# A nanobody against a HipA N-terminal subdomain 1 domain-containing protein

The target is a HipA N-terminal subdomain 1 domain-containing protein from Bacteroidota.

Target sequence: MLSKLRKLFQKDQSTGSNLHLPDEEEQRFTLYLKDLKVGELSCEEGIWTFSYSDEFKARSDEFYPIVGFPKLDKVYKSKSLWPFFLIRIPGLGQPRVREIIKAEHLDINNEAQLLRRFGRKTIANPYELTV

Starting nanobody, numbered sequentially along the chain: QVQLVESGGGLVQAGDSLTLSCAASGRTFSIYSMGWFRQHPGKEREFVASINWSGSKIYYADSVKGRFTISRDDVKNMVYLQMNSLKPEDTAVYYCAAYLPRSSKRSLDVNAYWGQGTQVTVSS

Modelled complex:
């Protein structure tokens, strides 16, 4: 349904500022610990959503909750990306990062795009974020 | 190490029941927490149900709660998934999984042993 609406909107002759994301995969991320699916992160219309997977909840007595997400059955929503995920995006002032952004035409104001490119691993924790 | 072999899959009609079985090799099966997962065509594997090593904690995905029942038999080294009121959206390859008890909450040894899978097809 939503993808059909986005296709129709993209065929509109107007050059409006109401662009929809062309691919839902660019807005969806899955959090893993090795082979264990921990949760899902998404961004739609400027709203970030995070929730734990059923697989993780089924084994929740074996793990500490992620900092910032203490309740396992809650769907978390925010207009701002949470620190747990935001730390995966490197400082945009670093020369190597700026070169990658320029070469790959990344938008420094698009956190989902930056998270997709840079956010798979971090030294801060063992979780991997995939698309 | 453990080896898992699923059986009991097949073609059924909507509303039918089906029982999947998972045979585990190993004398210490009773220390494993066990789960069932499924993978729809072109999609990621998804959680279905789990039962811990003692049988005291059982968890179901919302999509199957009330229709599916997981159980274990530590004498026969078997895990079962009773699937009632099957729907076309239950069509998937079903996998059995086994997890060793973790030594601490900080351990990174979280991987499972997996079976080969058994196909369940539910026609409308």
């Amino acid at each position: 349904m939503l993808s059909k609406l986005r296709k129709l909107f993209q065929k509109d002759q107007s050059t409006g500022s109401n662009l929809h994301l062309p691919d839902e995969e660019e807005q969806r991320f899955t959090l893993y610990l090795k082979d264990l699916k921990v949760g899902e992160l998404s961004c739609e219309e400027g709203i970030w959503t995070f929730s734990y997977s059923d697989e993780f909840k089924a084994r929740s007595d074996e793990f500490y909750p992620i900092v910032g997400f203490p309740k396992l059955d809650k769907v978390y929503k925010s207009k701002s990306l949470w620190p747990f995920f935001l730390i995966r995006i490197p400082g945009l002032g670093q020369p190597r990062v700026r070169e990658i952004i320029k070469a790959e035409h990344l938008d420094i104001n698009n956190e989902a795009q930056l998270l997709r490119r840079f956010g798979r691993k971090t030294i801060a924790n063992p979780y991997e974020l995939t698309v | 190490q453990v080896q898992l072999v699923e059986s009991g899959g097949g073609l059924v009609q909507a509303g039918d029941s089906l029982t999947l079985s998972c045979a585990a090799s190993g004398r210490t099966f009773s220390i494993y927490s066990m789960g069932w997962f499924r993978q729809h065509p072109g999609k990621e594997r998804e959680f279905v149900a789990s039962i811990n090593w003692s049988g005291s904690k059982i968890y179901y995905a919302d999509s199957v709660k009330g229709r599916f029942t997981i159980s274990r038999d530590d004498v026969k080294n078997m895990v079962y998934l009773q699937m009632n009121s099957l729907k076309p959206e239950d069509t998937a390859v079903y996998y059995c999984a086994a997890y060793l008890p973790r030594s601490s909450k900080r351990s990174l040894d979280v991987n499972a042993y997996w079976g080969q899978g058994t196909q369940v097809t539910v026609s409308s």

All structures and binding effects described here are predictions rather than measurements.

## CDR loops around the target's helix

Binder P101, in CDR3, has no steady target contact. Does P101->K make binding tighter or looser? Much looser, the prediction says. No reliable pose emerges, and the contacts do not explain why, though proline may help hold the loop's shape.

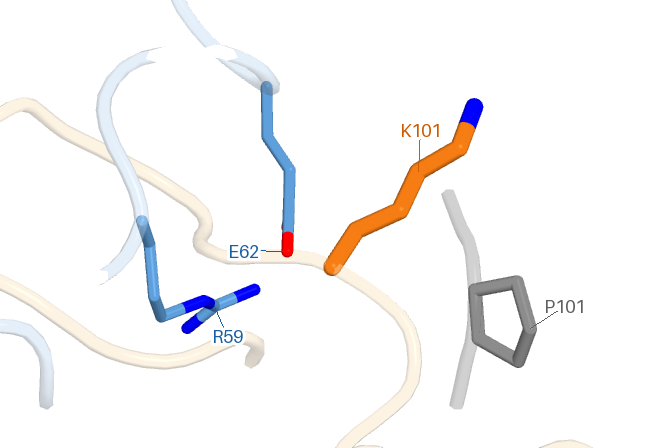
P101->K overlaid on the parent pose near target R59 and E62, with the old side chain gray, the new one orange and target residues blue. Here and below, any dashes link polar atoms that lie close in one sampled model; a bond that most other predictions lack is treated as absent in the text.

In the binder's CDR2, K57 forms a salt bridge with target D61, while Y59 hydrogen-bonds to target D54 and lies against target D54, K57 and A58. Are K57->N and Y59->L together beneficial? No, they are predicted to be very detrimental. The binder cannot be placed with confidence, and losing either the charge or the ring could be responsible.

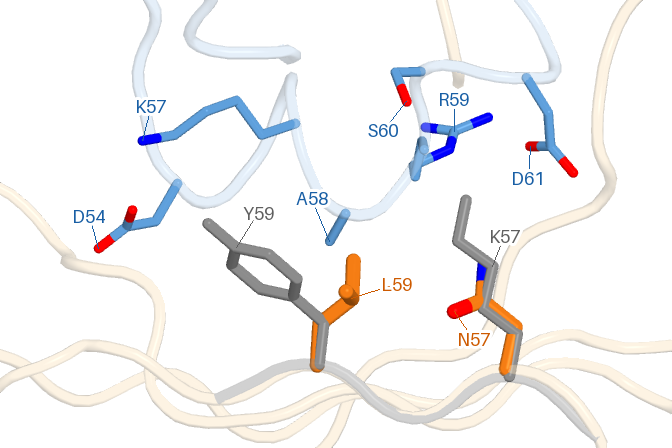
K57->N and Y59->L overlaid on the parent pose near target D54, K57, A58 and D61.

Binder S50, also in CDR2, only grazes target A58. Is S50->T likely to strengthen binding when paired with Y59->I, which removes the same ring from the helix? No, the pair probably weakens it. The pose is uncertain; two beta-branched side chains may fit poorly here.

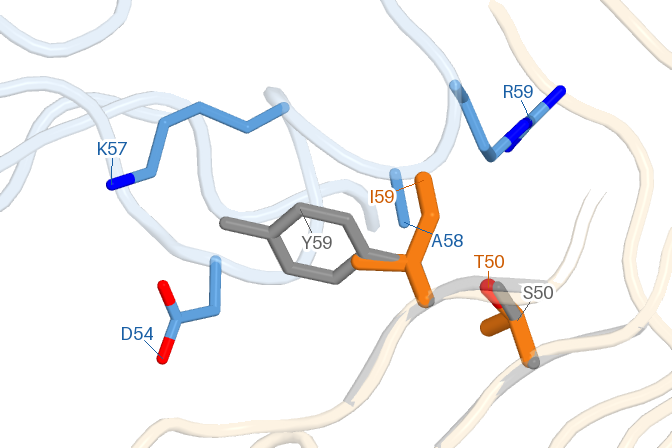
S50->T and Y59->I overlaid on the parent pose near target D54, K57, A58 and R59.

Binder K105, in CDR3, rests against target E62, F63 and Y64. True or false: with K105->R and Y59->S, the nanobody binds less well than the parent sequence? True, and the predicted loss is large. No dependable pose remains. Serine could cover little of the helix, but arginine's share of the loss is unknown.

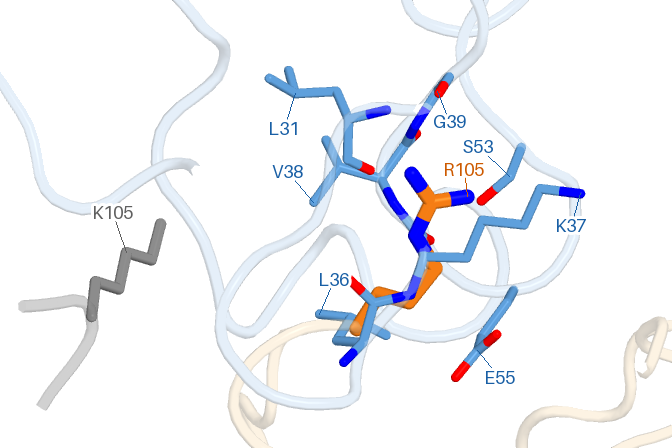
K105->R overlaid on the parent pose, with target L36, K37 and E55 among the residues drawn.

## CDR3 and the target's loops

Binder N111 touches target K34 and D35 and hydrogen-bonds to the D35 backbone. Does N111->H, with K57->L at the CDR2 salt bridge, tighten or loosen binding? It is expected to loosen it greatly. The pose is unresolved. Leucine cannot pair with an acid, and histidine may not reproduce asparagine's hydrogen bond.

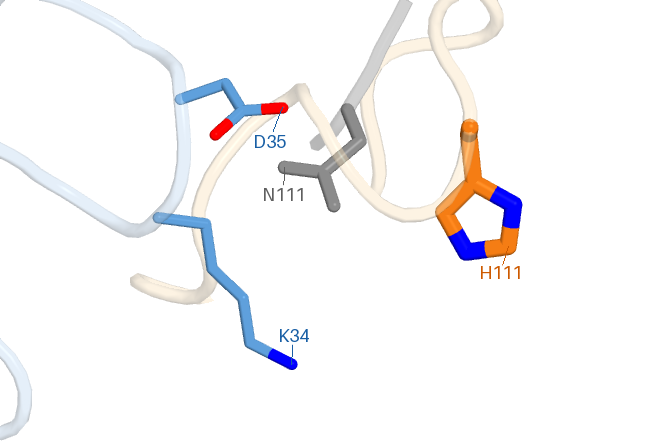
N111->H overlaid on the parent pose near target K34 and D35.

In CDR3, binder Y99 leans on target R59, and binder L108 on target P126. Do Y99->F and L108->P help engage the target? No, the prediction counts them as harmful. There is no trustworthy pose to inspect, but proline may restrict the backbone, or the lost hydroxyl may matter.

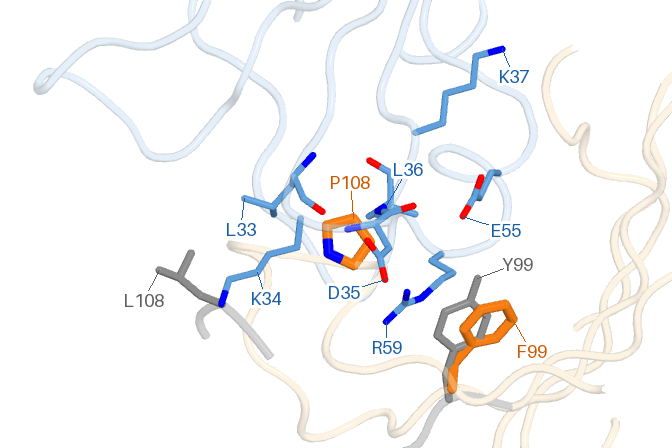
Y99->F and L108->P overlaid on the parent pose near target L33 to K37, E55 and R59.

Is L108->R alone, replacing that contact with target P126, likely to strengthen binding? No, it probably weakens it sharply. The binder finds no clear placement. A long, positive side chain may be hard to accommodate near target K34.

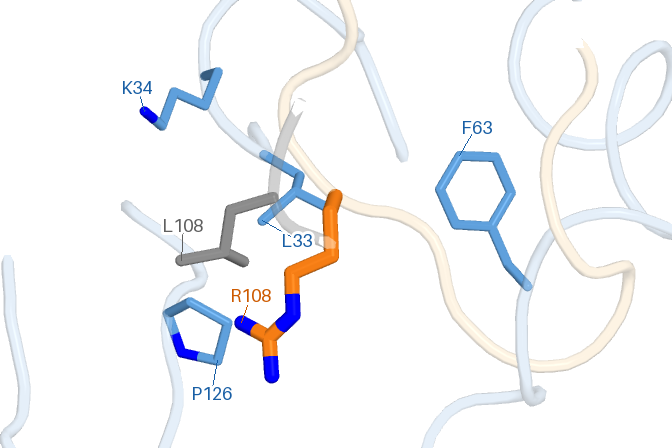
L108->R overlaid on the parent pose near target L33, K34, F63 and P126.

Binder R106 lies against target Y64, while binder A112, later in CDR3, has no lasting contact. True or false: R106->T with A112->Y reduces binding? False; predicted binding is far better, and this becomes the parent sequence.

Binder Y112 packs against target D35 and L36 and hydrogen-bonds to target E55 and R59. T106 makes no steady contact, and the binder's framework D62 now sits near the like-charged target D54. Tyrosine plausibly drives the gain by bridging the target's strand and helix, although neither mutation is tried alone.

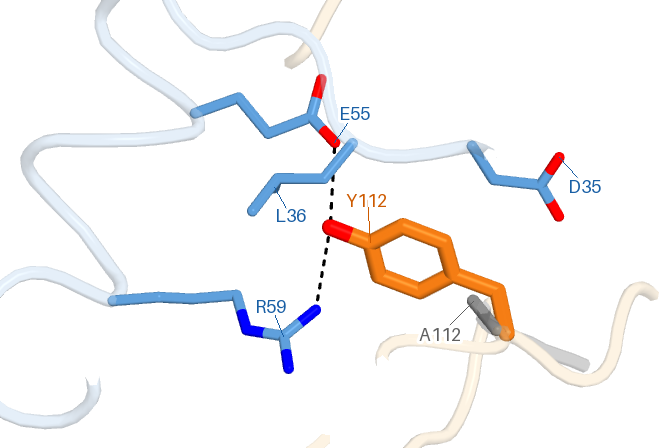
A112->Y with target D35, L36, E55 and R59.

Binder P101 now brushes target E62. In this setting, does P101->K bind more tightly or more loosely? Far more loosely, according to the prediction. The pose is again unreliable, so a nearby acid seems insufficient to compensate for replacing proline.

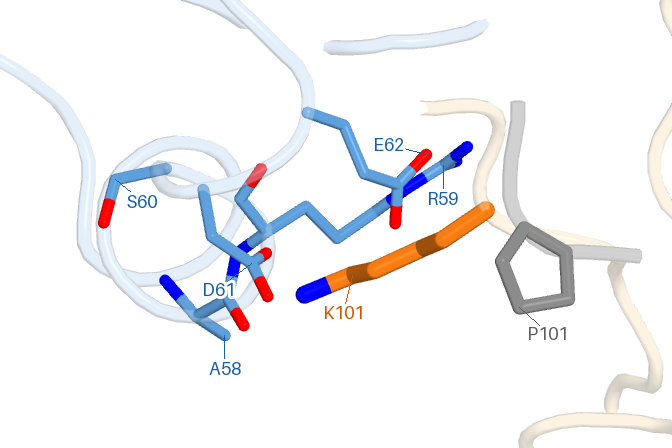
P101->K overlaid on the parent pose near target A58 to E62.

Binder L108 still meets target P126, and binder Y112 holds its hydrogen bonds to target E55 and R59. Can L108->H with Y112->F be regarded as beneficial? No, the computed effect is strongly detrimental. No convincing pose forms. Phenylalanine lacks the hydroxyl for those bonds, but histidine's bulk could also be at fault.

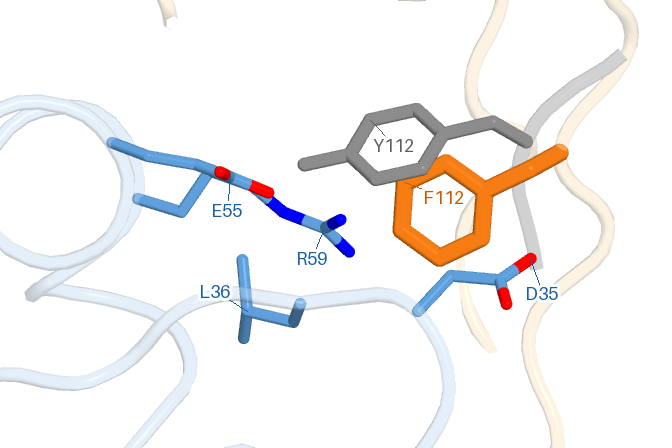
Y112->F overlaid on the parent pose near target D35, L36, E55 and R59.

## The surface around target R59 and F63

Binder S56, in CDR2, has no steady contact, and binder Y99 rests on target R59. Are S56->G and Y99->W likely to strengthen binding? Yes, likely, and both pass into the parent sequence. Binder W99 keeps the R59 contact and adds a hydrogen bond to target E62, while G56 stays clear of the target. The indole's broad face and NH donor could explain the gain, though glycine may contribute through loop shape.

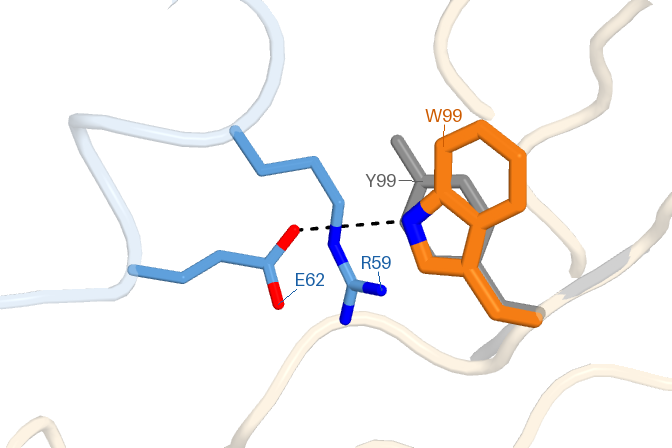
Y99->W with target R59 and E62.

Binder V110 nestles among target L33, K34, L36 and F63, and binder Y112 contacts target L36, E55 and R59. True or false: V110->F with Y112->E lowers affinity? True, by a wide predicted margin. The pose becomes uncertain. Phenylalanine may overfill valine's space, while glutamate removes the ring and brings negative charge toward target E55.

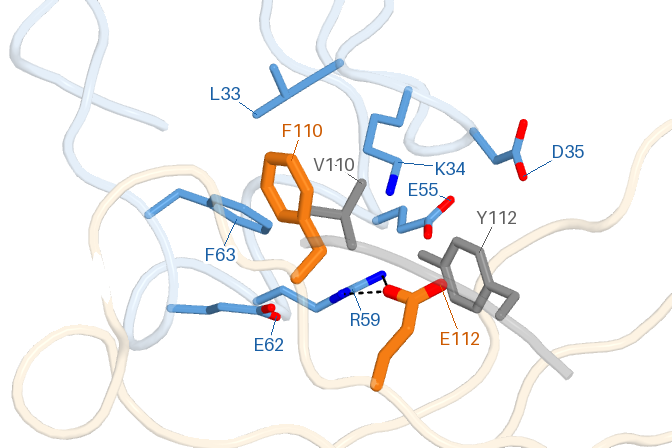
V110->F and Y112->E with target L33, K34, D35, E55, R59 and F63.

Binder L108 now touches target P126 and makes a backbone hydrogen bond to target K34. Does L108->G give tighter or looser binding? Tighter, in the prediction, and the parent sequence takes on this mutation.

Glycine itself has no steady contact, but its neighbors gain: binder P101 packs against target E62, binder T106 meets target Y64, and binder V110 makes a backbone hydrogen bond to target R59. A small, flexible residue may let CDR3 settle, consistent with the losses in variants carrying arginine, histidine or proline here.

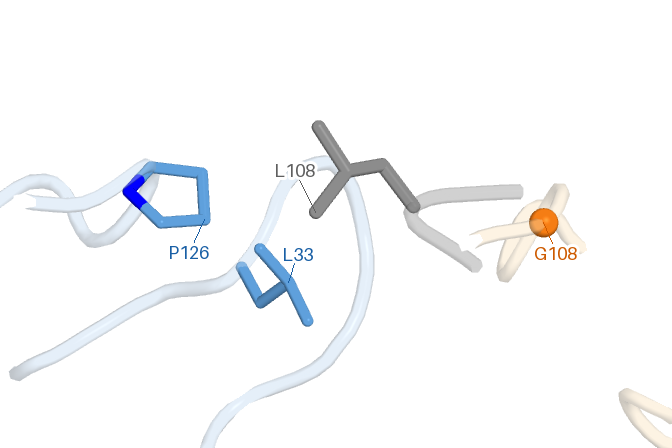
L108->G with target L33 and P126.

## The helix face and the adjoining loop

Binder Y59 covers target D54, K57 and A58, now without its hydrogen bond, and binder T106 touches target Y64. Is Y59->I with T106->F an advantage? No, it is modelled as a disadvantage. Binder F106 still meets Y64, but binder I59 reaches only A58. Although the backbone of target K57 gains a hydrogen bond from binder K57, reduced coverage of the helix may explain the loss.

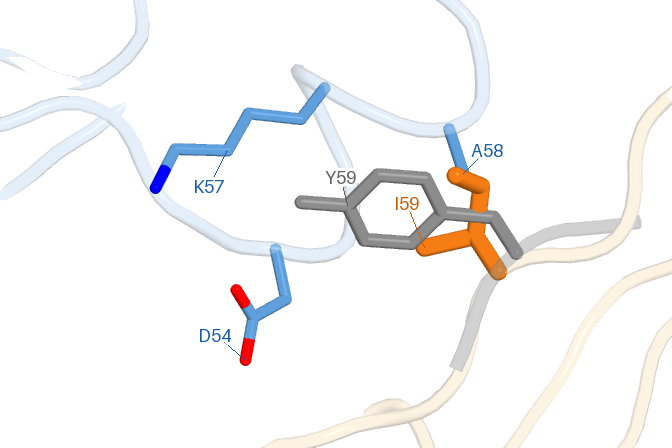
Y59->I with target D54, K57 and A58.

Binder P101 sits against target E62. Is P101->D likely to improve binding? No, it probably weakens it severely. No credible pose is found. Repulsion from E62 may contribute, but lysine also fares badly, suggesting that proline's shape matters more than the replacement's charge.

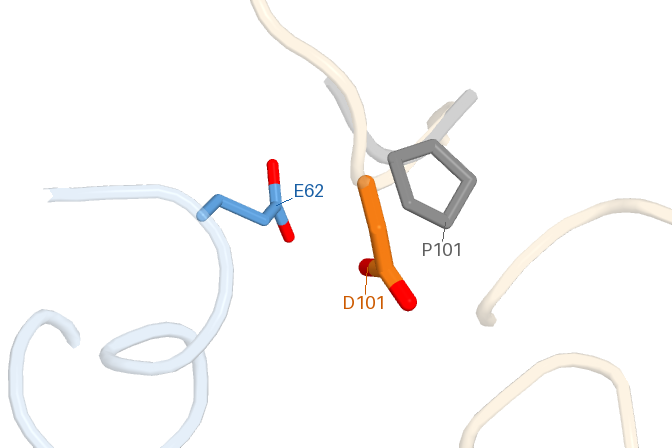
P101->D overlaid on the parent pose near target E62.

True or false: Y59->F alone, altering the ring over target D54, K57 and A58, makes the nanobody bind less well? False; it is predicted to bind about as well, and the parent sequence keeps tyrosine. Binder F59 touches the same residues. The ring therefore seems to matter more than the hydroxyl, which fits the losses in variants with leucine, isoleucine or serine here.

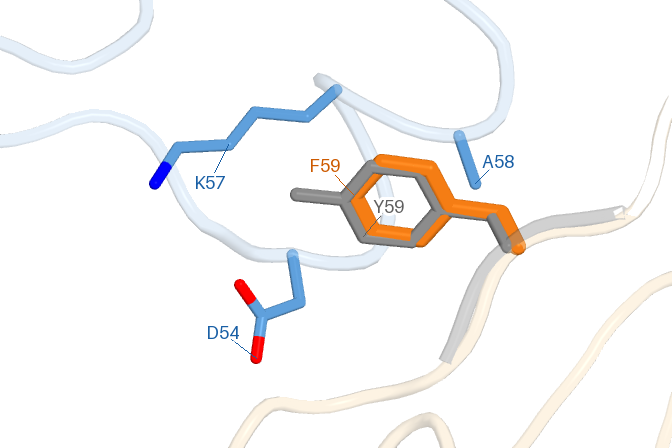
Y59->F with target D54, K57 and A58.

## What this target wants

The best design carries S56->G, Y99->W, R106->T, L108->G and A112->Y. It is predicted to bind far better than the starting nanobody, with moderate confidence in the modelled interface.

Final sequence: QVQLVESGGGLVQAGDSLTLSCAASGRTFSIYSMGWFRQHPGKEREFVASINWSGGKIYYADSVKGRFTISRDDVKNMVYLQMNSLKPEDTAVYYCAAWLPRSSKTSGDVNYYWGQGTQVTVSS

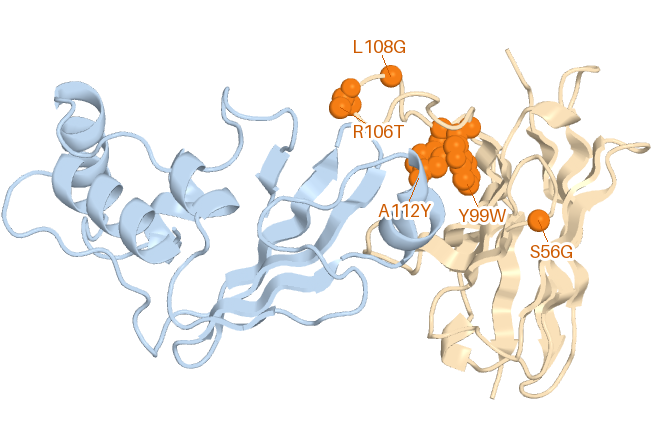
The final complex, with the target pale blue, the binder pale orange and side chains that differ from the start as orange spheres.

The predictions favor aromatic side chains along the target's helix. Binder position 59 suits tyrosine or phenylalanine, beside framework F37 and F47, which cover target D54, E55 and A58. Binder W99 and Y112 combine packing on target R59 with hydrogen bonds to target E62 and to target E55 and R59, respectively.

In CDR3, they favor proline at 101, glycine at 108 and a compact valine at 110, against target L33 and F63. Binder R102 and K105 line the target's E62 to Y64 stretch, and binder N111 meets target D35. Salt bridges from binder K57 to target D61 and from binder E44 to target K37 persist, though neither is tested in isolation.

The clearest things to avoid are lysine or aspartate at binder position 101 and arginine at 108. On the weaker evidence of paired mutations, the predictions also disfavor losing the ring at 59, replacing K57, N111 or Y112, and enlarging V110.